Scientist: The target is an Asp23/Gls24 family envelope stress response protein from Georgenia, possibly just one domain: MAEQRGAVRVTDRVVERIARTAVLQVDGVAPEGSTTGAIGGALGRTYPRVDCTVAGDHVRVSVEIEMLWPASAARVAREVQEAVADQLGRYAGLRADTVHVLVARVAAAAQEPRRVQ

The starting design is a 94-residue minibinder: MRIEIEKLSQAELIRILQRSDPAPPPESLQREVRRAARRYLRRRGIDLTPEQEEAIEFGPMERDDDGALLVYFGVPLDPDRPRPADFYRARVRN

Predicted structure:
Amino acid sequence: MAEQRGAVRVTDRVVERIARTAVLQVDGVAPEGSTTGAIGGALGRTYPRVDCTVAGDHVRVSVEIEMLWPASAARVAREVQEAVADQLGRYAGLRADTVHVLVARVAAAAQEPRRVQ
Amino acid sequence: MRIEIEKLSQAELIRILQRSDPAPPPESLQREVRRAARRYLRRRGIDLTPEQEEAIEFGPMERDDDGALLVYFGVPLDPDRPRPADFYRARVRN
């Protein structure tokens, strides 16, 4: 019945939230909304973008991230894959057999003004 | 020393960061590149504040086929916002 799609969607939202939190904890991943308003206008993309597809006790995850300069793309992608798989296993009981990570944009890190003595 | 600067697209930048883990350039070379970037941007109508010049972030360094050093760096677009930035390649020859 189509009614079961509502329950699945609620579960999918929780799974997505777990994955998103895992992504944002990785060093070198830009926080949500870092550059959207300054450049984007019509392009208004917000990162990270997370898509999770659950099938039984398995999940397929696709993540698009904004990465902070000058982090290593290889390290960041690997740590995102590991963190997402770990957190989904711990908190949702799902096996993330595939975690695809795309670095979609690179941004500068935050800067603090120098203090004058 | 001759330093030629070129702006990078996001696609180019992503490819560079996917292939490269090298350490950033030594501080003496960073100073030369900051000065070249200031001059380059001034000719394009952009006057960096001292704060923006100091906020230039250096990434990996590599060599091209001709032996020139390629130094990659980001320049903040707005001193009040940490993001976005424009990114550049400095090609350094003796």
């Amino acid at each position: 019945m189509a009614e079961q799609r509502g329950a699945v969607r609620v579960t999918d939202r929780v799974v997505e939230r777990i994955a998103r939190t895992a992504v944002l904890q990785v060093d070198g991943v830009a926080p949500e909304g870092s550059t959207t308003g300054a450049i984007g206008g019509a392009l208004g993309r917000t990162y990270p973008r997370v898509d999770c597809t659950v099938a039984g006790d398995h999940v397929r995850v696709s993540v698009e991230i904004e990465m902070l300069w000058p982090a290593s793309a290889a390290r960041v992608a690997r740590e995102v894959q590991e963190a997402v798989a770990d957190q989904l296993g711990r908190y949702a009981g799902l096996r993330a057999d595939t975690v695809h990570v795309l670095v979609a944009r690179v941004a500068a890190a935050a800067q603090e003004p120098r203090r004058v003595q | 020393m001759r330093i030629e600067i070129e702006k990078l697209s996001q696609a180019e930048l992503i490819r560079i960061l996917q292939r490269s883990d090298p350490a950033p350039p030594p501080e003496s070379l960073q100073r030369e590149v900051r000065r070249a970037a200031r001059r380059y941007l001034r000719r394009r109508g952009i006057d960096l504040t001292p704060e923006q010049e100091e906020a230039i972030e250096f990434g990996p360094m590599e060599r091209d086929d001709d032996g020139a050093l390629l130094v990659y760096f980001g320049v903040p677009l707005d001193p009040d916002r940490p993001r976005p930035a424009d990114f550049y390649r400095a090609r350094v020859r003796n």

How does it sit?

Colleague: Every structure and binding outcome here is computed, not measured. The binder's first helix lies against target Met67, Trp69, Ala73, Val103, Ala104 and Val106. Its strands gather around target Trp69, and a loop reaches the target stretch from Ala107 to Ala110.

Scientist: The first trial is the binder replacement p.Glu57Tyr. Glu57 lies against target Trp69, hydrogen-bonds to it through its own backbone, and also bonds to target Ala109's backbone. Is that positive, negative or null for predicted affinity?

Colleague: Negative, most likely. Tyrosine touches target Trp69, Ala108 and Gln111, but both hydrogen bonds disappear, and the added bulk apparently cannot compensate.

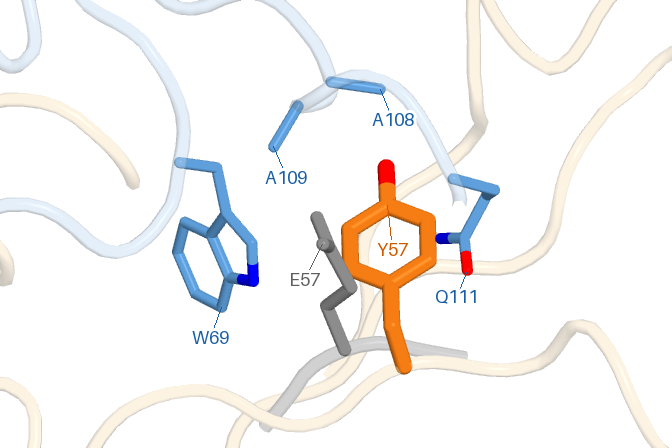
The p.Glu57Tyr site with target Trp69, Ala108, Ala109 and Gln111, showing the old side chain gray, the new orange and target residues blue. The close-ups each come from a single predicted structure, whose polar contacts are dashed; the description keeps to bonds found in a majority of the models.

Scientist: Next, p.Glu57Gly comes with p.Arg83Glu. Arg83 touches target Pro31, Ser34, Leu68 and Ala107 through Ala109, hydrogen-bonding to Ala108's backbone. Does the pair improve binding?

Colleague: No, it is predicted to worsen it. Gly57 keeps only the backbone bond to target Trp69, while Glu83 just grazes target Thr35 and Thr36. Either replacement could be responsible.

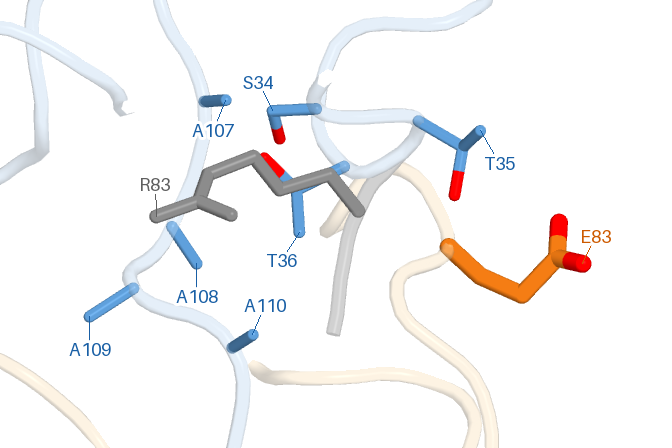
The p.Arg83Glu site with target Thr35, Thr36 and Ala108.

Scientist: Now p.Arg83Lys with p.Phe87Tyr. Phe87, on a strand, rests against target Trp69, Val106 and Ala107. How does this compare with the starting design?

Colleague: It probably underperforms. Both replacements are chemically conservative, yet the prediction cannot place the binder reliably, so contacts offer no explanation.

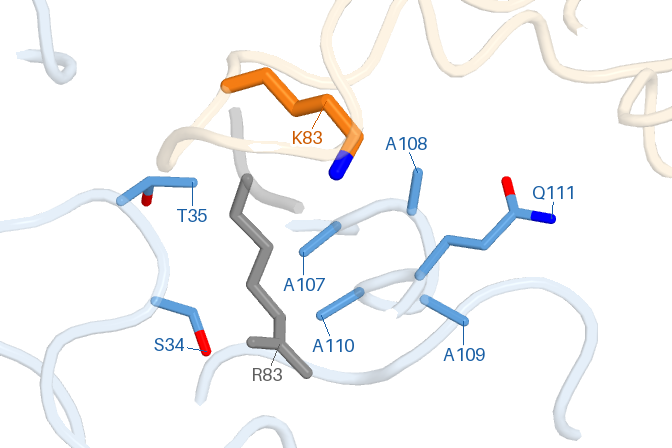
The p.Arg83Lys site with target Ser34 and Ala107 through Gln111.

Scientist: Take p.Ile14Tyr with p.Gly74Leu. Helical Ile14 meets target Val103 and Ala104, and Gly74, on a strand, skims target Trp69. Does this favour binding or disfavour it?

Colleague: It strongly disfavours predicted binding, and no dependable arrangement emerges. Both residues grow, so crowding at either site is plausible.

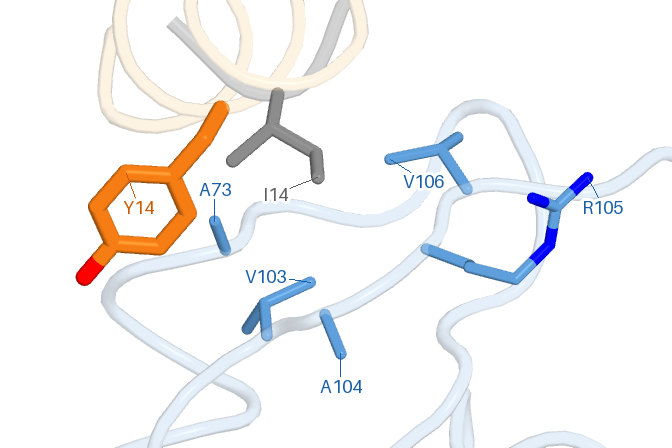
The p.Ile14Tyr site with target Val103, Ala104 and Val106.

Scientist: How do you rate p.Arg83Ser alone, replacing that arginine beside target Ala108?

Colleague: Positive for predicted affinity, so it becomes the current lead. Serine makes no lasting target contact. Binder Gln10 gains packing against target Val106 and binder Phe87 reaches target Ala108, though other contacts vanish. Perhaps a short side chain lets the loop settle, but the contacts don't clearly explain the gain.

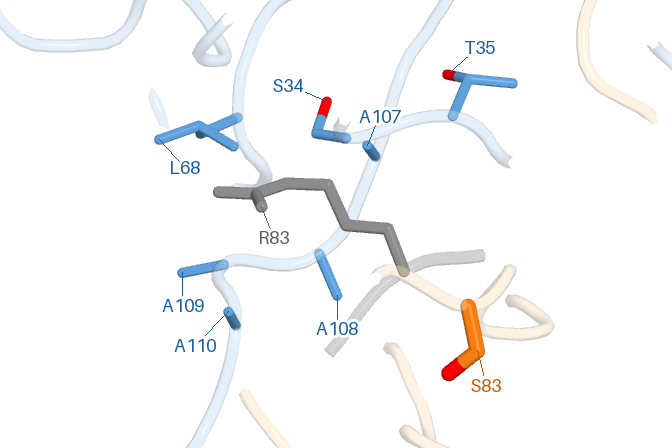
The p.Arg83Ser site with target Ser34, Leu68 and Ala108.

Scientist: Next are p.Leu17Met and p.Ala55Asn, both in helices. Leu17 nestles against target Met67, Trp69 and Val106, with a backbone hydrogen bond to target Ala73. Ala55 touches target Gln111. Does binding improve?

Colleague: No, the prediction is far worse. The binder's placement becomes uncertain, and this trial cannot separate the two effects.

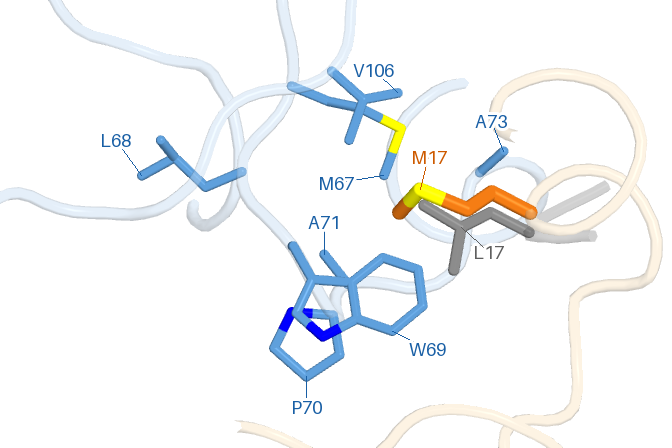
The p.Leu17Met site with target Met67, Trp69, Ala73 and Val106.

Scientist: Loop residue Arg81 has no persistent target contact. How does p.Arg81Gln compare with the current lead?

Colleague: It probably falls short. Glutamine makes no stable contact either, while binder Gln10 and Ile14 lose some packing. Any effect of removing the charge seems indirect.

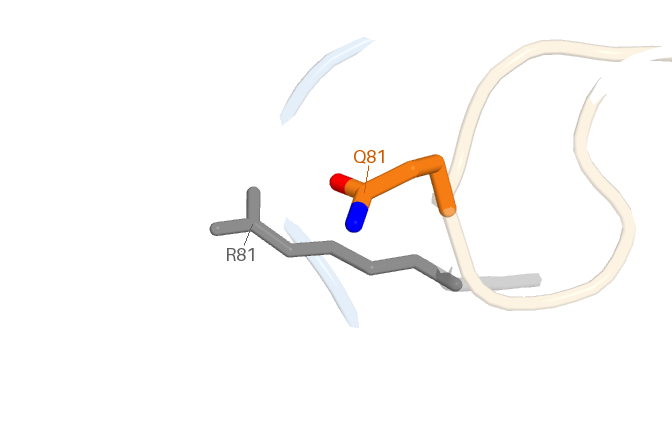
The p.Arg81Gln site, with the old binder laid onto the new pose and no target residue close enough to draw.

Scientist: Does p.Ala55Arg, replacing the alanine against target Gln111, favour binding?

Colleague: It is predicted to disfavour it heavily. Arginine only brushes target Gln111 and Glu112, and the binder shifts, losing contacts elsewhere. The failed pair containing asparagine here also fits a preference for something small.

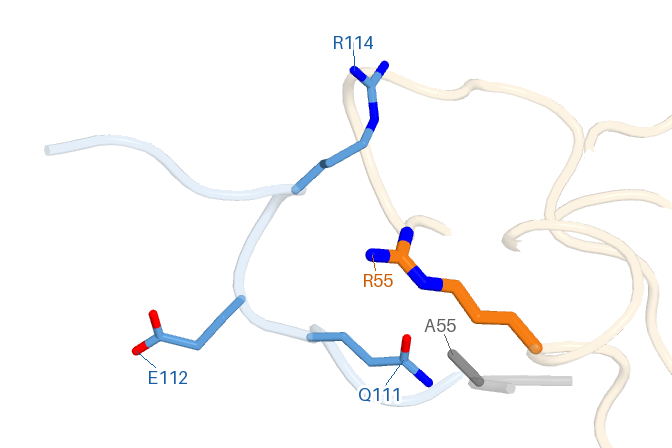
The p.Ala55Arg site with target Gln111, Glu112 and Arg114.

Scientist: Rate p.Phe87Tyr by itself. Phe87 now touches target Trp69, Ala107 and Ala108.

Colleague: Most likely negative for affinity. Tyrosine keeps target Trp69 and hydrogen-bonds to target Ala108's backbone, but stops packing against the alanines. That nonpolar contact may matter more than the new bond.

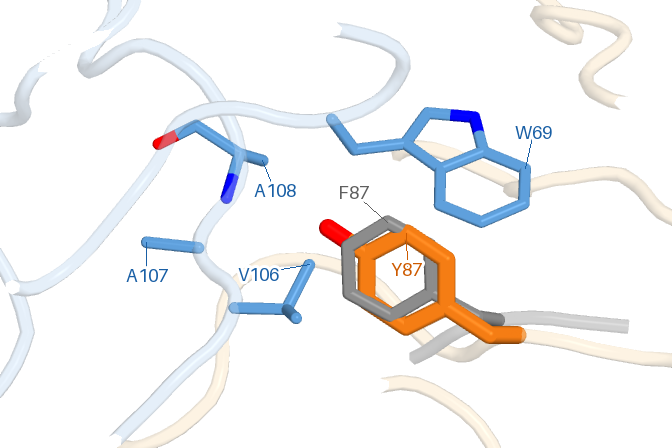
The p.Phe87Tyr site with target Trp69, Ala107 and Ala108.

Scientist: Gln18, in the first helix, scarcely reaches target Ala73. Does p.Gln18Phe improve binding?

Colleague: Yes, by prediction, and it joins Ser83 in the current lead. The ring covers target Ala73, Ala74 and Val103, a nonpolar patch that probably suits it better than a polar amide.

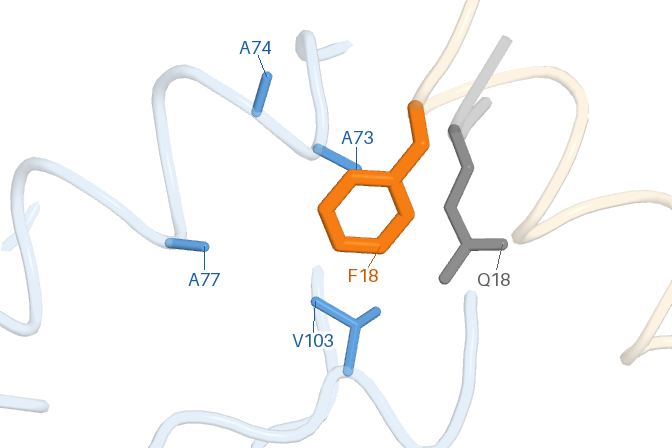
The p.Gln18Phe site with target Ala73, Ala74, Ala77 and Val103.

Scientist: Evaluate p.Leu17Glu, replacing the leucine among target Met67, Trp69 and Val106.

Colleague: It probably underperforms the current lead by far. Glutamate hydrogen-bonds to target Ser72 instead, the binder moves, and its Phe18 leaves the nonpolar patch. Burying a charge in leucine's greasy site is presumably too costly.

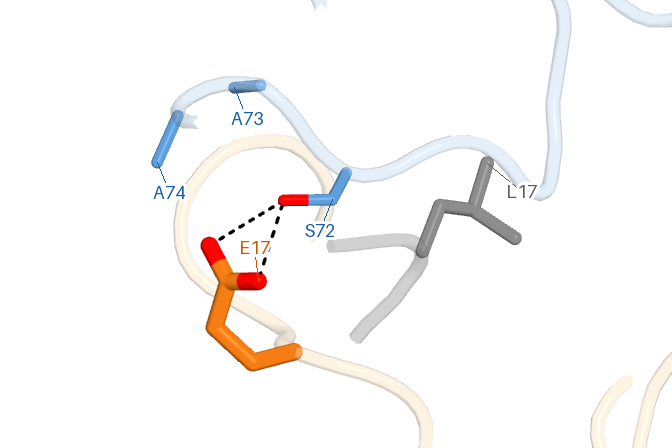
The p.Leu17Glu site with target Ser72, Ala73 and Ala74, the old binder laid onto the new pose.

Scientist: Strand residue Phe73 only grazes target Trp69. Does p.Phe73Val favour binding or disfavour it?

Colleague: Neither, the prediction suggests, so it isn't kept. Valine's contact is equally faint, implying that the ring adds little to the interface.

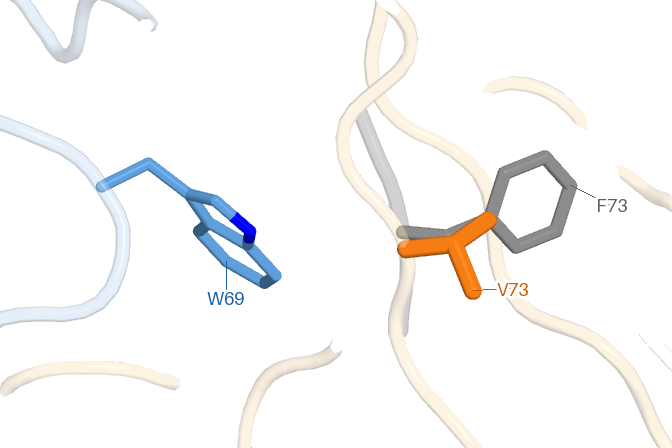
The p.Phe73Val site with target Trp69.

Scientist: On the same strand, Pro76 lightly brushes target Gln111. How do you rate p.Pro76Thr?

Colleague: Negative for expected affinity. Threonine holds no contact, the binder shifts, and its Glu57 lets go of target Trp69. Proline's rigidity may help position the strands.

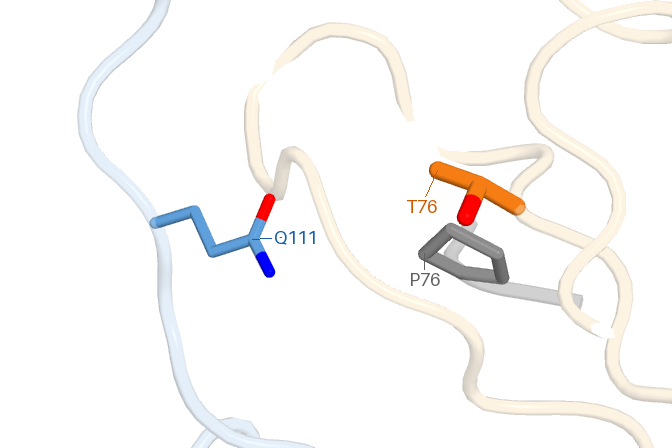
The p.Pro76Thr site with target Gln111.

Scientist: Loop residue Pro82 currently lacks consistent target contact. Does p.Pro82Leu improve binding?

Colleague: No, predicted binding is much worse. Leucine reaches target Pro31, Ser34, Ala108 and Ala109, but the binder is displaced. Those contacts may come at the expense of the loop's shape.

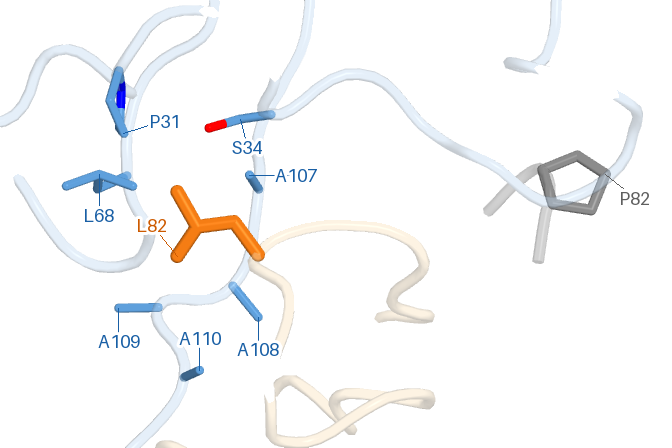
The p.Pro82Leu site with target Pro31, Ser34, Ala108 and Ala109, the old binder laid onto the new pose.

Scientist: Evaluate p.Phe18Tyr with p.Phe87Leu. Phe18 covers target Ala73, Ala74 and Val103, while Phe87 meets target Trp69 and Val106 through Ala108.

Colleague: The pair probably falls far below the current lead. Tyr18 keeps the same partners, but Leu87 retains only target Val106, and the binder repositions. That casts suspicion on Leu87, though neither replacement is isolated.

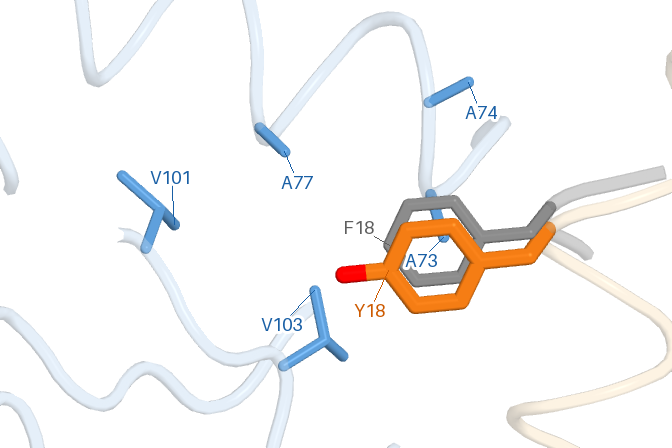
The p.Phe18Tyr site with target Ala73, Ala74 and Val103.

Scientist: What about p.Leu17Met alone, against target Met67, Trp69 and Val106? Does it favour binding?

Colleague: It sharply disfavours it in the prediction. Methionine keeps that packing and adds target Pro70, but the backbone bond to target Ala73 disappears. Together with the glutamate result, this suggests the site needs leucine's branched shape as well as its hydrophobicity.

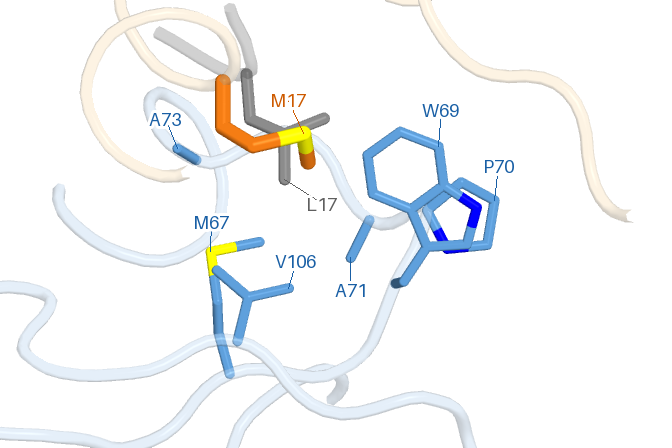
The p.Leu17Met site with target Met67, Trp69, Pro70, Ala73 and Val106.

Scientist: Ser9, just before the first helix, makes no regular target contact. Rate p.Ser9Arg.

Colleague: Negative for affinity, most likely. Arginine finds no steady partner either, and the small changes elsewhere don't explain the decline. Serine can cap a helix's start, a role that may be lost.

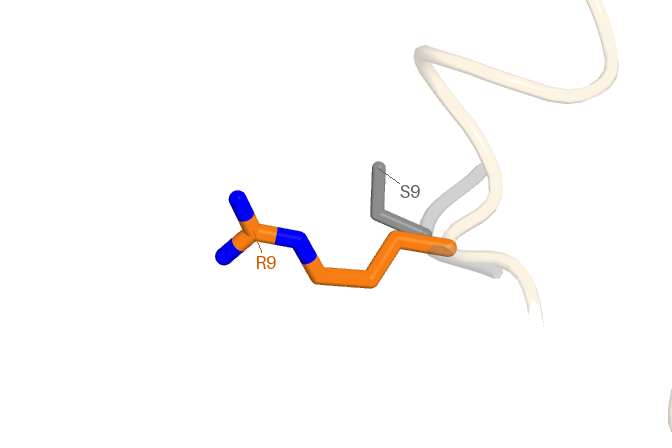
The p.Ser9Arg site, with no target residue close enough to draw.

Scientist: Now p.Pro60Phe with p.Gly74Ala. Strand residue Pro60 rests against target Trp69, which Gly74 hardly reaches. Do they improve binding?

Colleague: Yes, they are predicted to, and both are kept. Phe60 contacts target Trp69 and Pro70, and Ala74 now lies against that tryptophan too. They plausibly enclose it more snugly, though neither earns the credit alone.

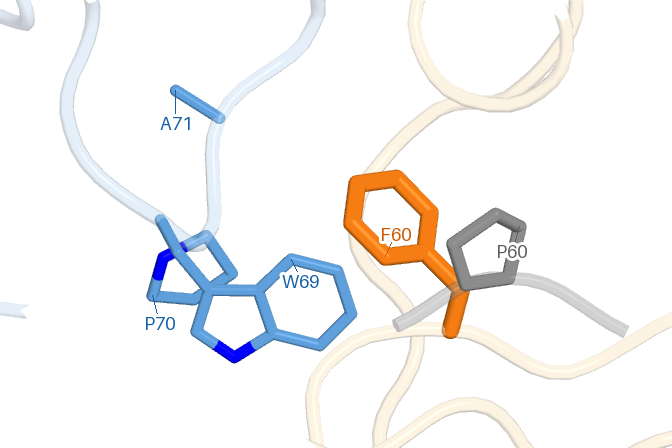
The p.Pro60Phe site with target Trp69, Pro70 and Ala71.

Scientist: Which design is best overall?

Colleague: The one carrying p.Gln18Phe, p.Pro60Phe, p.Gly74Ala and p.Arg83Ser. It has a confidently modelled interface and is predicted to bind far better than the start: MRIEIEKLSQAELIRILFRSDPAPPPESLQREVRRAARRYLRRRGIDLTPEQEEAIEFGFMERDDDGALLVYFAVPLDPDRPSPADFYRARVRN

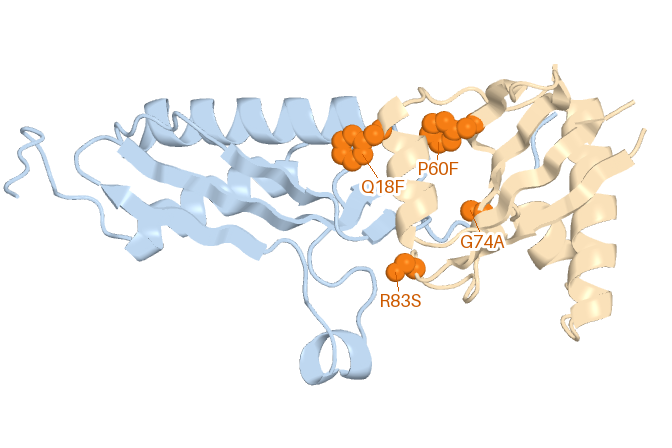
The whole final complex, with the target pale blue, the binder pale orange and side chains differing from the start as orange spheres.

Scientist: So what does this target want from a binder?

Colleague: The predictions favour a close nonpolar fit around target Trp69 and Val106. Binder Leu13, Ile14 and Leu17 supply it from the helix, with leucine strongly preferred at 17, while Phe18 extends it over target Ala73, Ala74, Ala77 and Val103. From the strands, aromatic Phe60, Tyr72 and Phe87 and small Ala74 surround the tryptophan. Hydrogen bonds to the target's backbone or through the binder's accompany this packing: binder Gln10 to target Val106, Leu17 to target Ala73, Glu57 to target Trp69, and Pro82 to target Ala108.

At the edges, the predictions favour small residues at binder positions 55 and 83, and keeping Ser9, Pro76, Arg81 and Pro82 even where direct contact is sparse. They argue against charge or methionine at 17, tyrosine at 57 or 87, and bulk that gains contacts while displacing the binder.